# Designing a minibinder against ribonuclease P protein

The target is the ribonuclease P protein component from the Parcubacteria group.

Target sequence: MLAKKYRLAKEKDFKKIIASGRSFFSPSFRLRYLATNLDFSRLAVIVSAKISKKATVRNRLKRQMREIIRLNLKQIKPGYDILVYFKNQALGKDYHELEQEFISALKKLRLV

Starting binder sequence: MEERMERIEVLIDLMELLEEKMKEDDEEARWLWKAGLNIWDNGLSAEAVAAFKRAVEEYERRRSQ

In silico complex, binder last:
């Protein structure tokens, strides 16, 4: 479980990312990120309704991604708000594939 | 708490859809996207998010004809 401190949760923080954040496009997800004044990073996982209309399916993917984030949190560069938005290509990928894709994206962005 | 997060997720999903349409120089999608940003300033009321969702769905319906 990702500790509350590291969760992006406030409406205004989401607005800032959507309005002003930079983007990285990956097959399974879009990453949006924005520098902050904090000495740690915060993350949120959003799953597109296009993946499934069933909340149970979307919540399972969110839990997988939150676990990937939790286990790699120490490696993530501090001072960023990061939004992971999953797209339909995430279906059919296992935990390791999603983890490798996520870490690869962060390396390309120099956030790890 | 969970209900508010659901509204945030719905709004983000709708704005992602509009951003894809904006790549096609769709002026109505751009106007709707700006309207979506304004919802964040007004406290993400359930009414405002529901109304925005209906507007985007109507936009999609018109574009699919």
């Amino acid at each position: 479980m990702l500790a509350k401190k590291y969760r992006l949760a406030k409406e205004k923080d989401f607005k800032k990312i959507i309005a002003s954040g930079r983007s990285f496009f990956s097959p399974s997800f879009r990453l949006r990120y924005l520098a902050t004044n904090l000495d740690f990073s915060r993350l949120a996982v959003i799953v597109s309704a296009k993946i499934s209309k069933k909340a149970t399916v979307r919540n399972r993917l969110k839990r997988q991604m939150r676990e990937i984030i939790r286990l790699n949190l120490k490696q993530i560069k501090p001072g960023y708000d990061i939004l992971v938005y999953f797209k339909n290509q995430a279906l059919g990928k296992d935990y390791h594939e999603l983890e490798q894709e996520f870490i690869s994206a962060l390396k390309k962005l120099r956030l790890v | 708490m969970e209900e508010r997060m659901e509204r945030i997720e719905v709004l983000i999903d709708l704005m992602e859809l509009l951003e894809e349409k904006m790549k096609e120089d769709d002026e109505e999608a751009r106007w709707l996207w700006k309207a979506g940003l304004n919802i964040w300033d007004n406290g993400l009321s359930a009414e405002a998010v529901a109304a925005f969702k209906r507007a985007v769905e109507e936009y999609e319906r018109r574009r699919s004809q």

Every structure and change in binding here is a computed prediction, unconfirmed by measurement.

## Design 1

Q: Is the binder with R4M, E20H and L37V predicted to bind more tightly than the starting design?

A: No; predicted binding is much weaker. In the starting binder, R4 on helix 1 forms a salt bridge with target E11, L37 on helix 2 rests against target A19, and E20 has no stable partner. The variant cannot be placed reliably, so the lost charge and shortened side chain are only suspects. The starting design remains the incumbent.

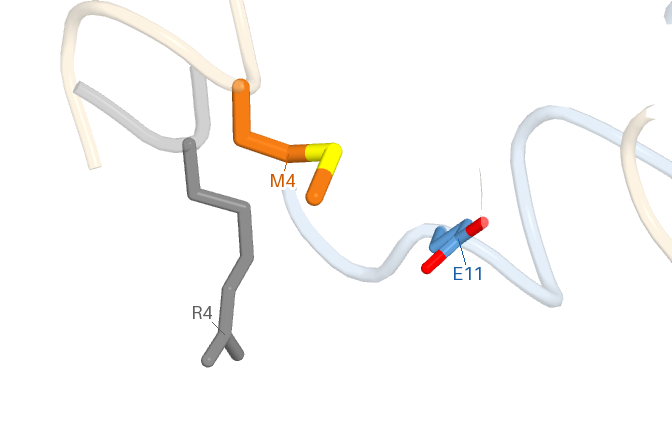
R4M beside target E11, with the old side chain gray, the new one orange and target residues blue. Throughout, dashed lines are the polar contacts of just the one model drawn; the discussion ignores those that don't recur across predictions.

## Design 2

Q: Is the variant with E9D, E16P and L44E a predicted improvement over the incumbent?

A: No, it's a large step backward, with no dependable binding geometry. The incumbent's E9 pairs with target K62, its E16 with target R30 and R32, and its loop residue L44 touches target E11. Proline may distort helix 1, aspartate has less reach, and the new glutamate may repel target E11.

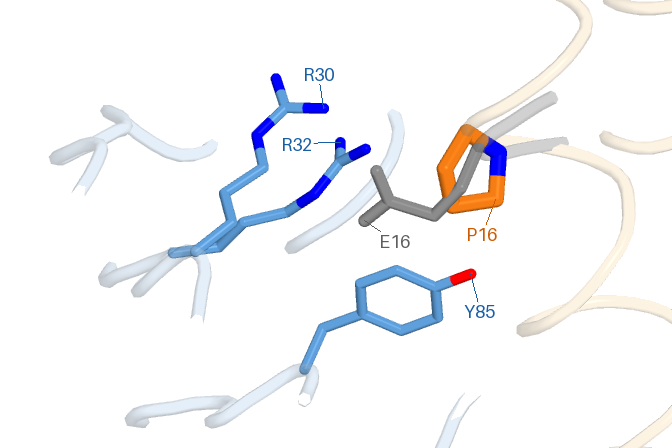
E16P overlaid on the earlier design's pose, with target R30, R32 and Y85.

## Design 3

Q: If L17F were adopted, would it be worth keeping?

A: Yes, predicted binding improves, and this becomes the incumbent. Both leucine and phenylalanine at this helix 1 position only graze target K50. An aromatic ring can lie along a lysine's hydrocarbon stem, but such faint contact leaves the gain largely unexplained.

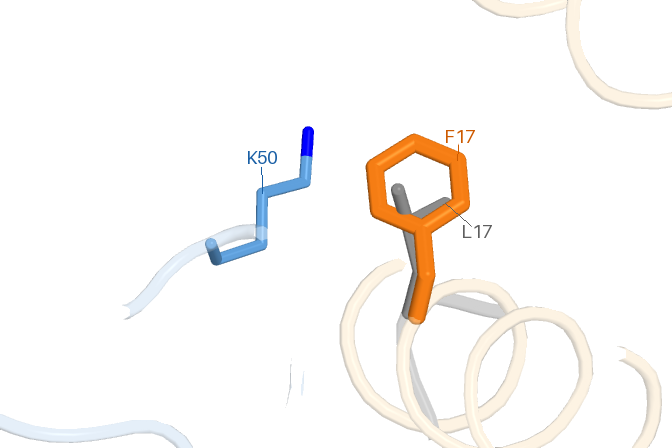
L17F next to target K50.

## Design 4

Q: What's the predicted effect of M5F, I8K and E60K on binding?

A: Negative. Binder residue 5 moves from target F14 to K62. Binder K8 still lies against target E11 and F14 and adds a hydrogen bond to the backbone of target A9, but it puts a charge beside an aromatic ring. On helix 3, E60K removes a salt bridge to target K50. Any of these could contribute.

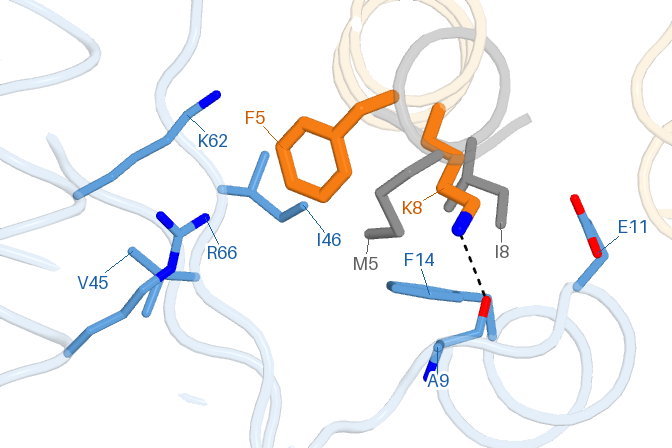
I8K and M5F among target A9, E11, F14, I46 and K62.

## Design 5

Q: Good or bad for predicted binding: M5P, E19Q and K23A?

A: Very bad. Binder P5 loses methionine's contact with target F14 and may disturb helix 1. Binder Q19 trades salt bridges to target R30 and R32 for a hydrogen bond to R32, while K23A gives up only a glancing touch on target F25. The first two mutations are the likelier causes.

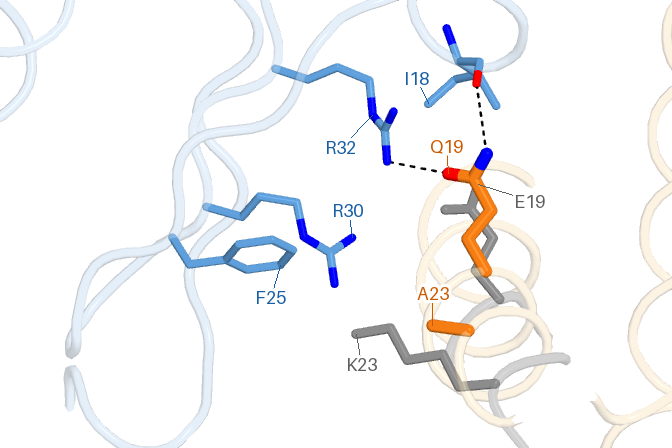
E19Q and K23A with target F25, R30 and R32.

## Design 6

Q: Is the E19H variant expected to bind more tightly than the incumbent?

A: No; predicted binding is far weaker. The binder's glutamate pairs with R30 and R32 on the target's sheet, whereas histidine, mostly uncharged, scarcely reaches them. Binder D13 also loses its hydrogen bonds to target Y85 and the A49 backbone. This lone mutation suggests that E19's charge helps seat helix 1.

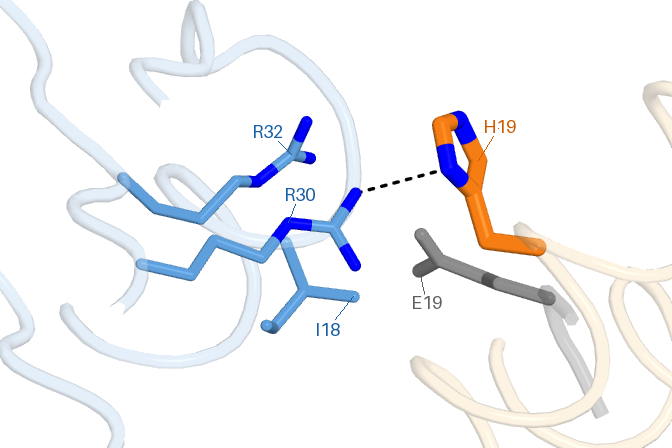
E19H facing target R30 and R32.

## Design 7

Q: Does the variant with I12L, D13E and E20R improve on the incumbent in the predictions?

A: No, it's a step backward. Binder L12 keeps isoleucine's contacts with target F14, I18, I46 and L83, and adds Y85. The longer E13 still hydrogen bonds to target S48, but no longer to Y85 or the A49 backbone. E20R removes a salt bridge that the incumbent makes with target K87. The polar losses plausibly outweigh the extra packing.

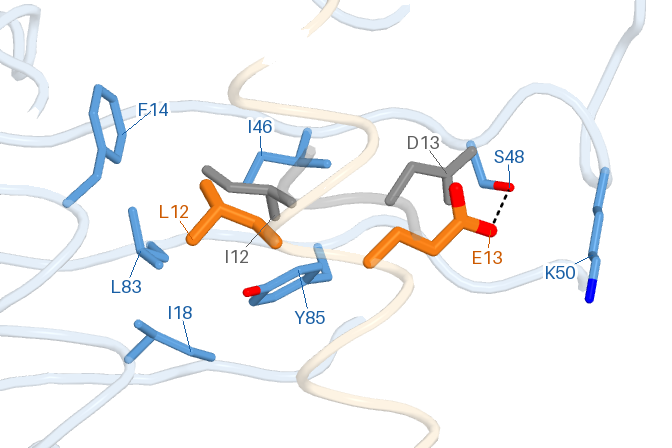
I12L and D13E with target F14, I18, I46, S48, L83 and Y85.

## Design 8

Q: Would I8K, E16D and L44R be worth keeping?

A: No, predicted binding declines sharply. Binder R44 gains a salt bridge to target E11, but the binder's R4 and K8 lose contact with that residue, and its M5 leaves target F14. The shorter D16 pairs with target R30 but not R32. Positive charges may be crowding one another around target E11.

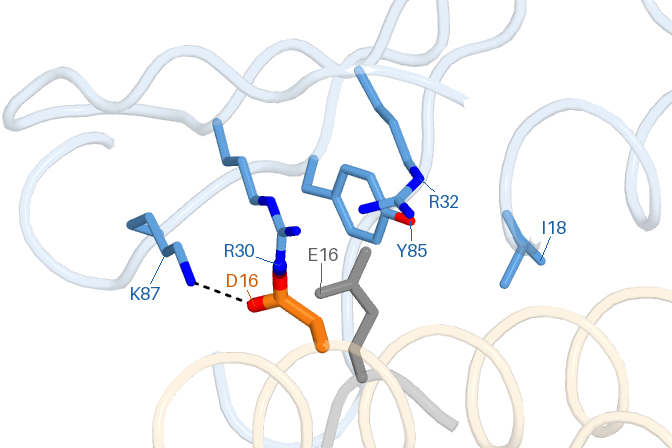
E16D with target R30, R32, Y85 and K87.

## Design 9

Q: What's the predicted effect of E16M?

A: Neutral, so the incumbent stays. Methionine gives up the salt bridges to target R30 and R32, instead lying against those arginines and target I18 and Y85. Meanwhile, binder E20 picks up target R30. Packing and a neighboring acid appear to compensate for the lost charge.

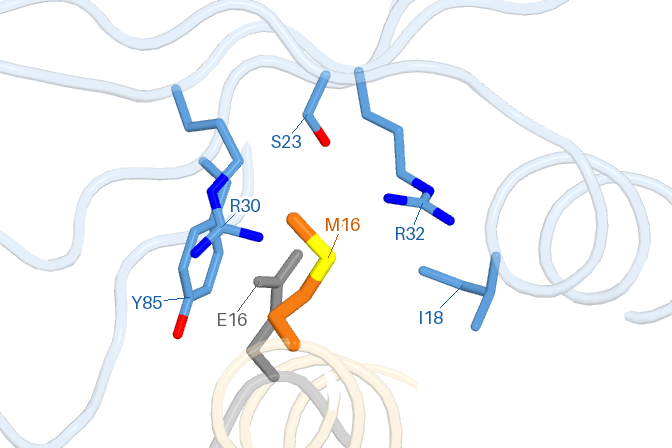
E16M with target I18, R30, R32 and Y85.

## Design 10

Q: Is E16D good or bad for predicted binding?

A: Bad. Aspartate keeps the salt bridges to target R30 and R32 and adds one to K87, yet binder D13 loses its hydrogen bond to the target A49 backbone. Since methionine is tolerated here, length or helix stability may matter more than negative charge: aspartate is short and a poor helix former.

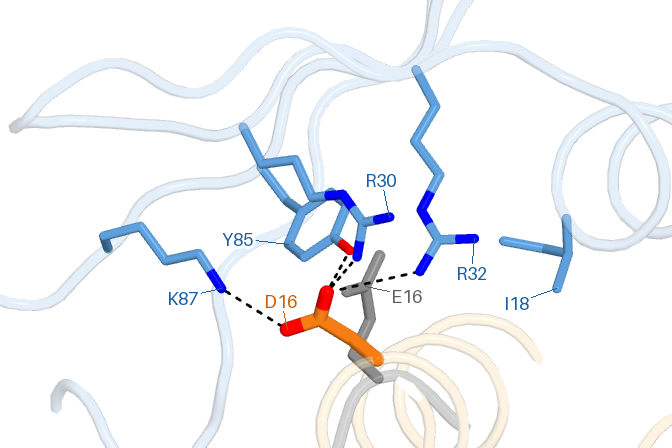
E16D near target R30, R32, Y85 and K87.

## Design 11

Q: Is the E16R variant predicted to bind more tightly than the incumbent?

A: No; modelled binding is weaker. Arginine still touches target Y85, but it replaces the salt bridges with a positive charge close to target R30. Further along helix 1, binder M5 loses target F14 and binder I8 loses target E11. Repulsion probably shifts the helix.

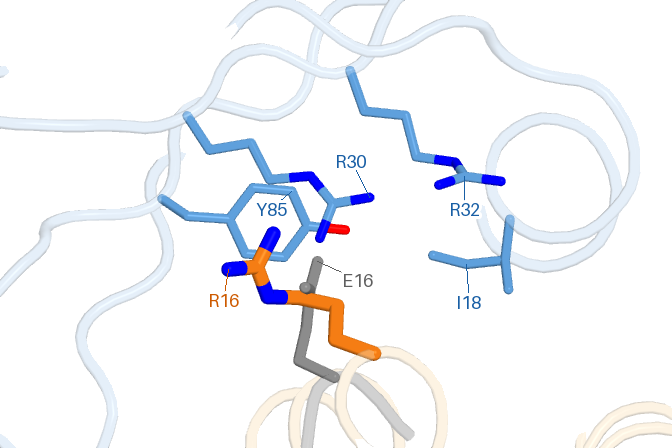
E16R with target R30, R32 and Y85.

## Design 12

Q: Are R4L, F17R and L37I together a predicted improvement?

A: No, they are a major step backward, and the complex cannot be modelled with confidence. R4L removes the charge that pairs with target E11, F17R puts a positive charge near target K50, and L37I reshapes a side chain lying on target K15 and A19. Their effects cannot be separated.

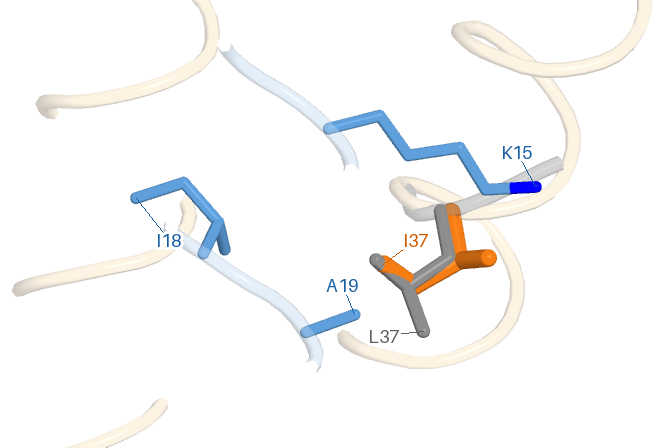
L37I overlaid on the earlier design's pose, with target K15, I18 and A19.

## Design 13

Q: If M5E, D13Q and E16K were adopted, would they be worth keeping?

A: No, predicted binding falls steeply, and no trustworthy pose emerges. The mutations put a charge where the binder meets target F14, replace the aspartate that bonds to target S48, A49 and Y85, and bring lysine toward target R30 and R32. Each looks poorly matched to its surroundings.

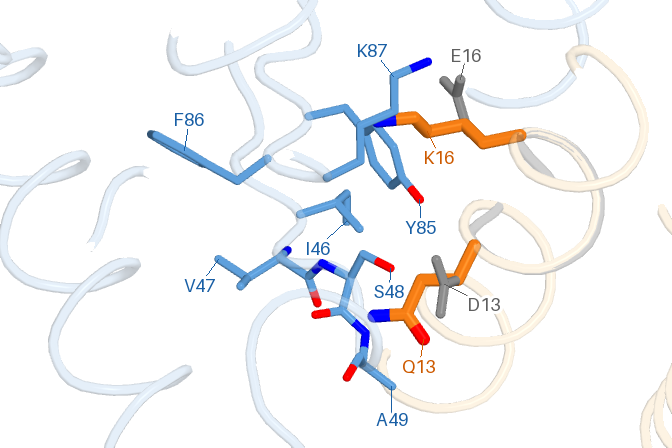
E16K and D13Q overlaid on the earlier design's pose, with target S48, A49, Y85 and K87.

## Design 14

Q: How are E16M, E20D and W40L predicted to affect binding?

A: Positively. All three join L17F in the new incumbent. Binder M16 lies against target R32 and Y85. Binder D20 keeps the salt bridge to target K87 and adds R30, which binder E19 releases while still holding R32. On helix 2, binder L40 covers target E11, F14 and K15 as tryptophan does, with less bulk. E16M alone is neutral, so the gain presumably involves the other mutations or the combination.

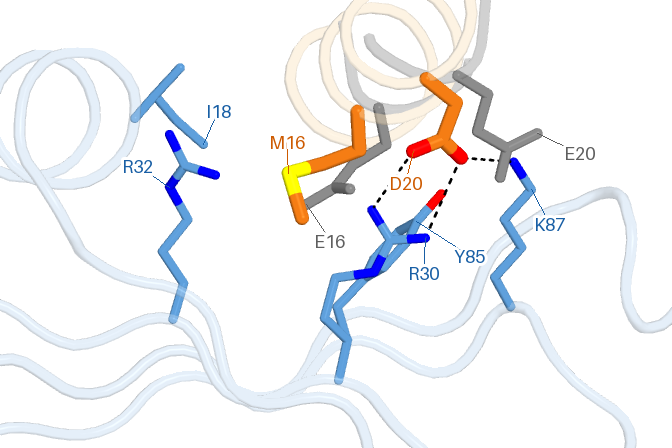
E16M and E20D with target R30, R32, Y85 and K87.

## Design 15

Q: Good or bad for predicted binding: E60D?

A: Neither good nor bad, and the incumbent keeps E60. Both acids reach from helix 3 to form a salt bridge with target K50, perhaps because the flexible lysine can accommodate either length.

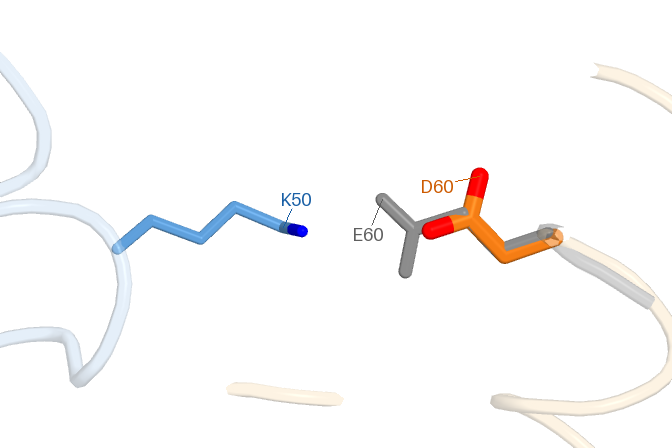
E60D beside target K50.

## Design 16

Q: Is the I12T variant expected to bind more tightly than the incumbent?

A: No, predicted binding is essentially unchanged, and I12 stays. The smaller threonine loses target F14 but keeps I18 and I46, while binder M15 regains contact with target I18. That neighbor may make up for the lost packing.

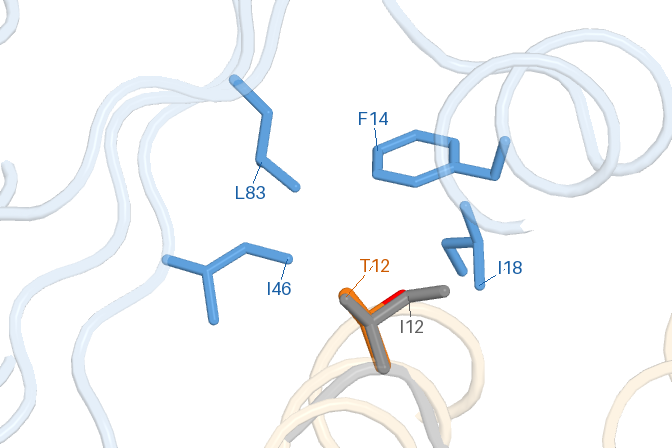
I12T with target F14, I18, I46 and L83.

## Design 17

Q: Is the variant with E9M, D13S and W33L a predicted improvement?

A: No, it's a big step backward. Binder M9 touches target F14 and I46 but cannot form the salt bridge to K62. Of aspartate's hydrogen bonds, binder S13 retains only the one to target S48. W33L removes helix 2 packing against target I18 and A19, and binder L40 also leaves target E11 and F14. Both helices seem to lose their footing.

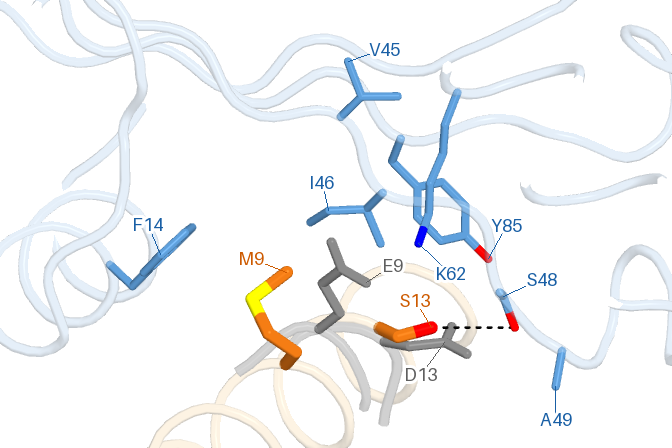
D13S and E9M with target F14, I46, S48, A49, K62 and Y85.

## Design 18

Q: Would E9K, E19R and L37D be worth adopting?

A: No, predicted binding declines drastically, leaving no credible placement on the target. E9K and E19R reverse the charges that pair with target K62 and R32, and L37D puts an acid against nonpolar target A19. Repulsion and lost packing are both plausible causes.

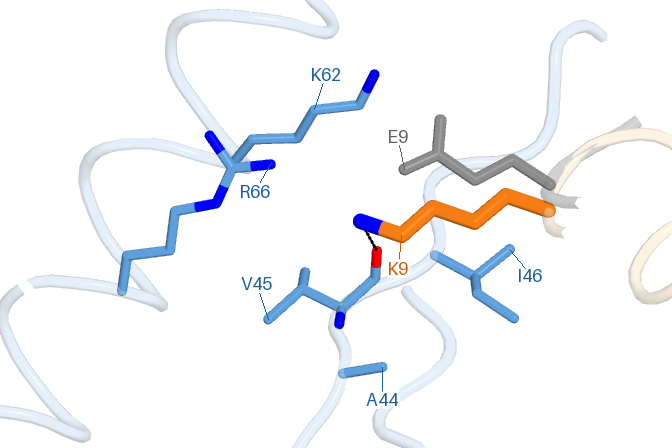
E9K with target I46, K62 and R66.

## Design 19

Q: What's the predicted effect of D13I, E19D and L44Y?

A: Strongly negative. Binder I13 sits against target I46, S48 and Y85, but its side chain cannot hydrogen bond. Binder D19 keeps the salt bridge to target R32 and binder Y44 adds a hydrogen bond to target E11, while binder D20 loses target K87. Losing aspartate's network is a likely contributor, though it is not isolated here.

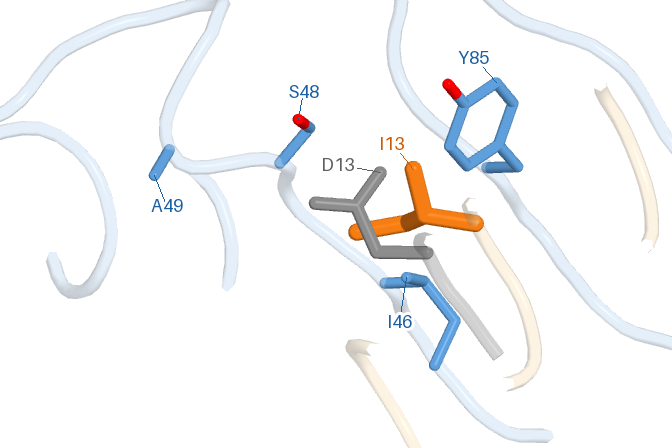
D13I with target I46, S48, A49 and Y85.

## What this target wants

The best binder is design 14, carrying E16M, L17F, E20D and W40L. It has a confidently modelled interface and is predicted to bind far better than the starting design.

Final binder sequence: MEERMERIEVLIDLMMFLEDKMKEDDEEARWLWKAGLNILDNGLSAEAVAAFKRAVEEYERRRSQ

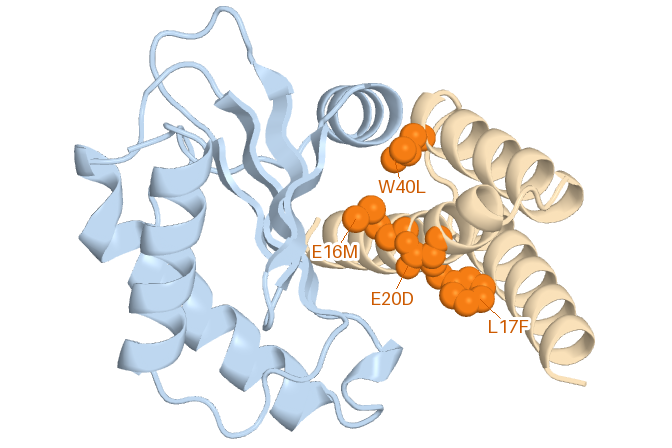
The final complex, with the target pale blue, the binder pale orange and side chains that differ from the start as orange spheres.

The predictions favor acids on binder helix 1 facing the target's positive charges: E9 toward K62, E19 toward R32, and D20 toward R30 and K87. E19 has the clearest support from a single mutation. Binder D13 hydrogen bonds to target S48, Y85 and the A49 backbone; every design replacing it fares worse, though always with other mutations present. Either acid at binder position 60 suits target K50, and binder R4 and D41 complement target E11 and K15.

The favored nonpolar contacts come from binder M5, I8, I12, W33, L37 and L40, covering target F14, I18, A19 and I46, with threonine tolerated at position 12. Phenylalanine is preferred to leucine at binder position 17, and position 16 accepts glutamate or methionine.

The predictions argue against aspartate or arginine at binder position 16 and histidine at 19. On the weaker evidence of combined mutations, they also disfavor proline in helix 1, new charges at nonpolar contacts, and positive side chains facing the target's arginines and lysines.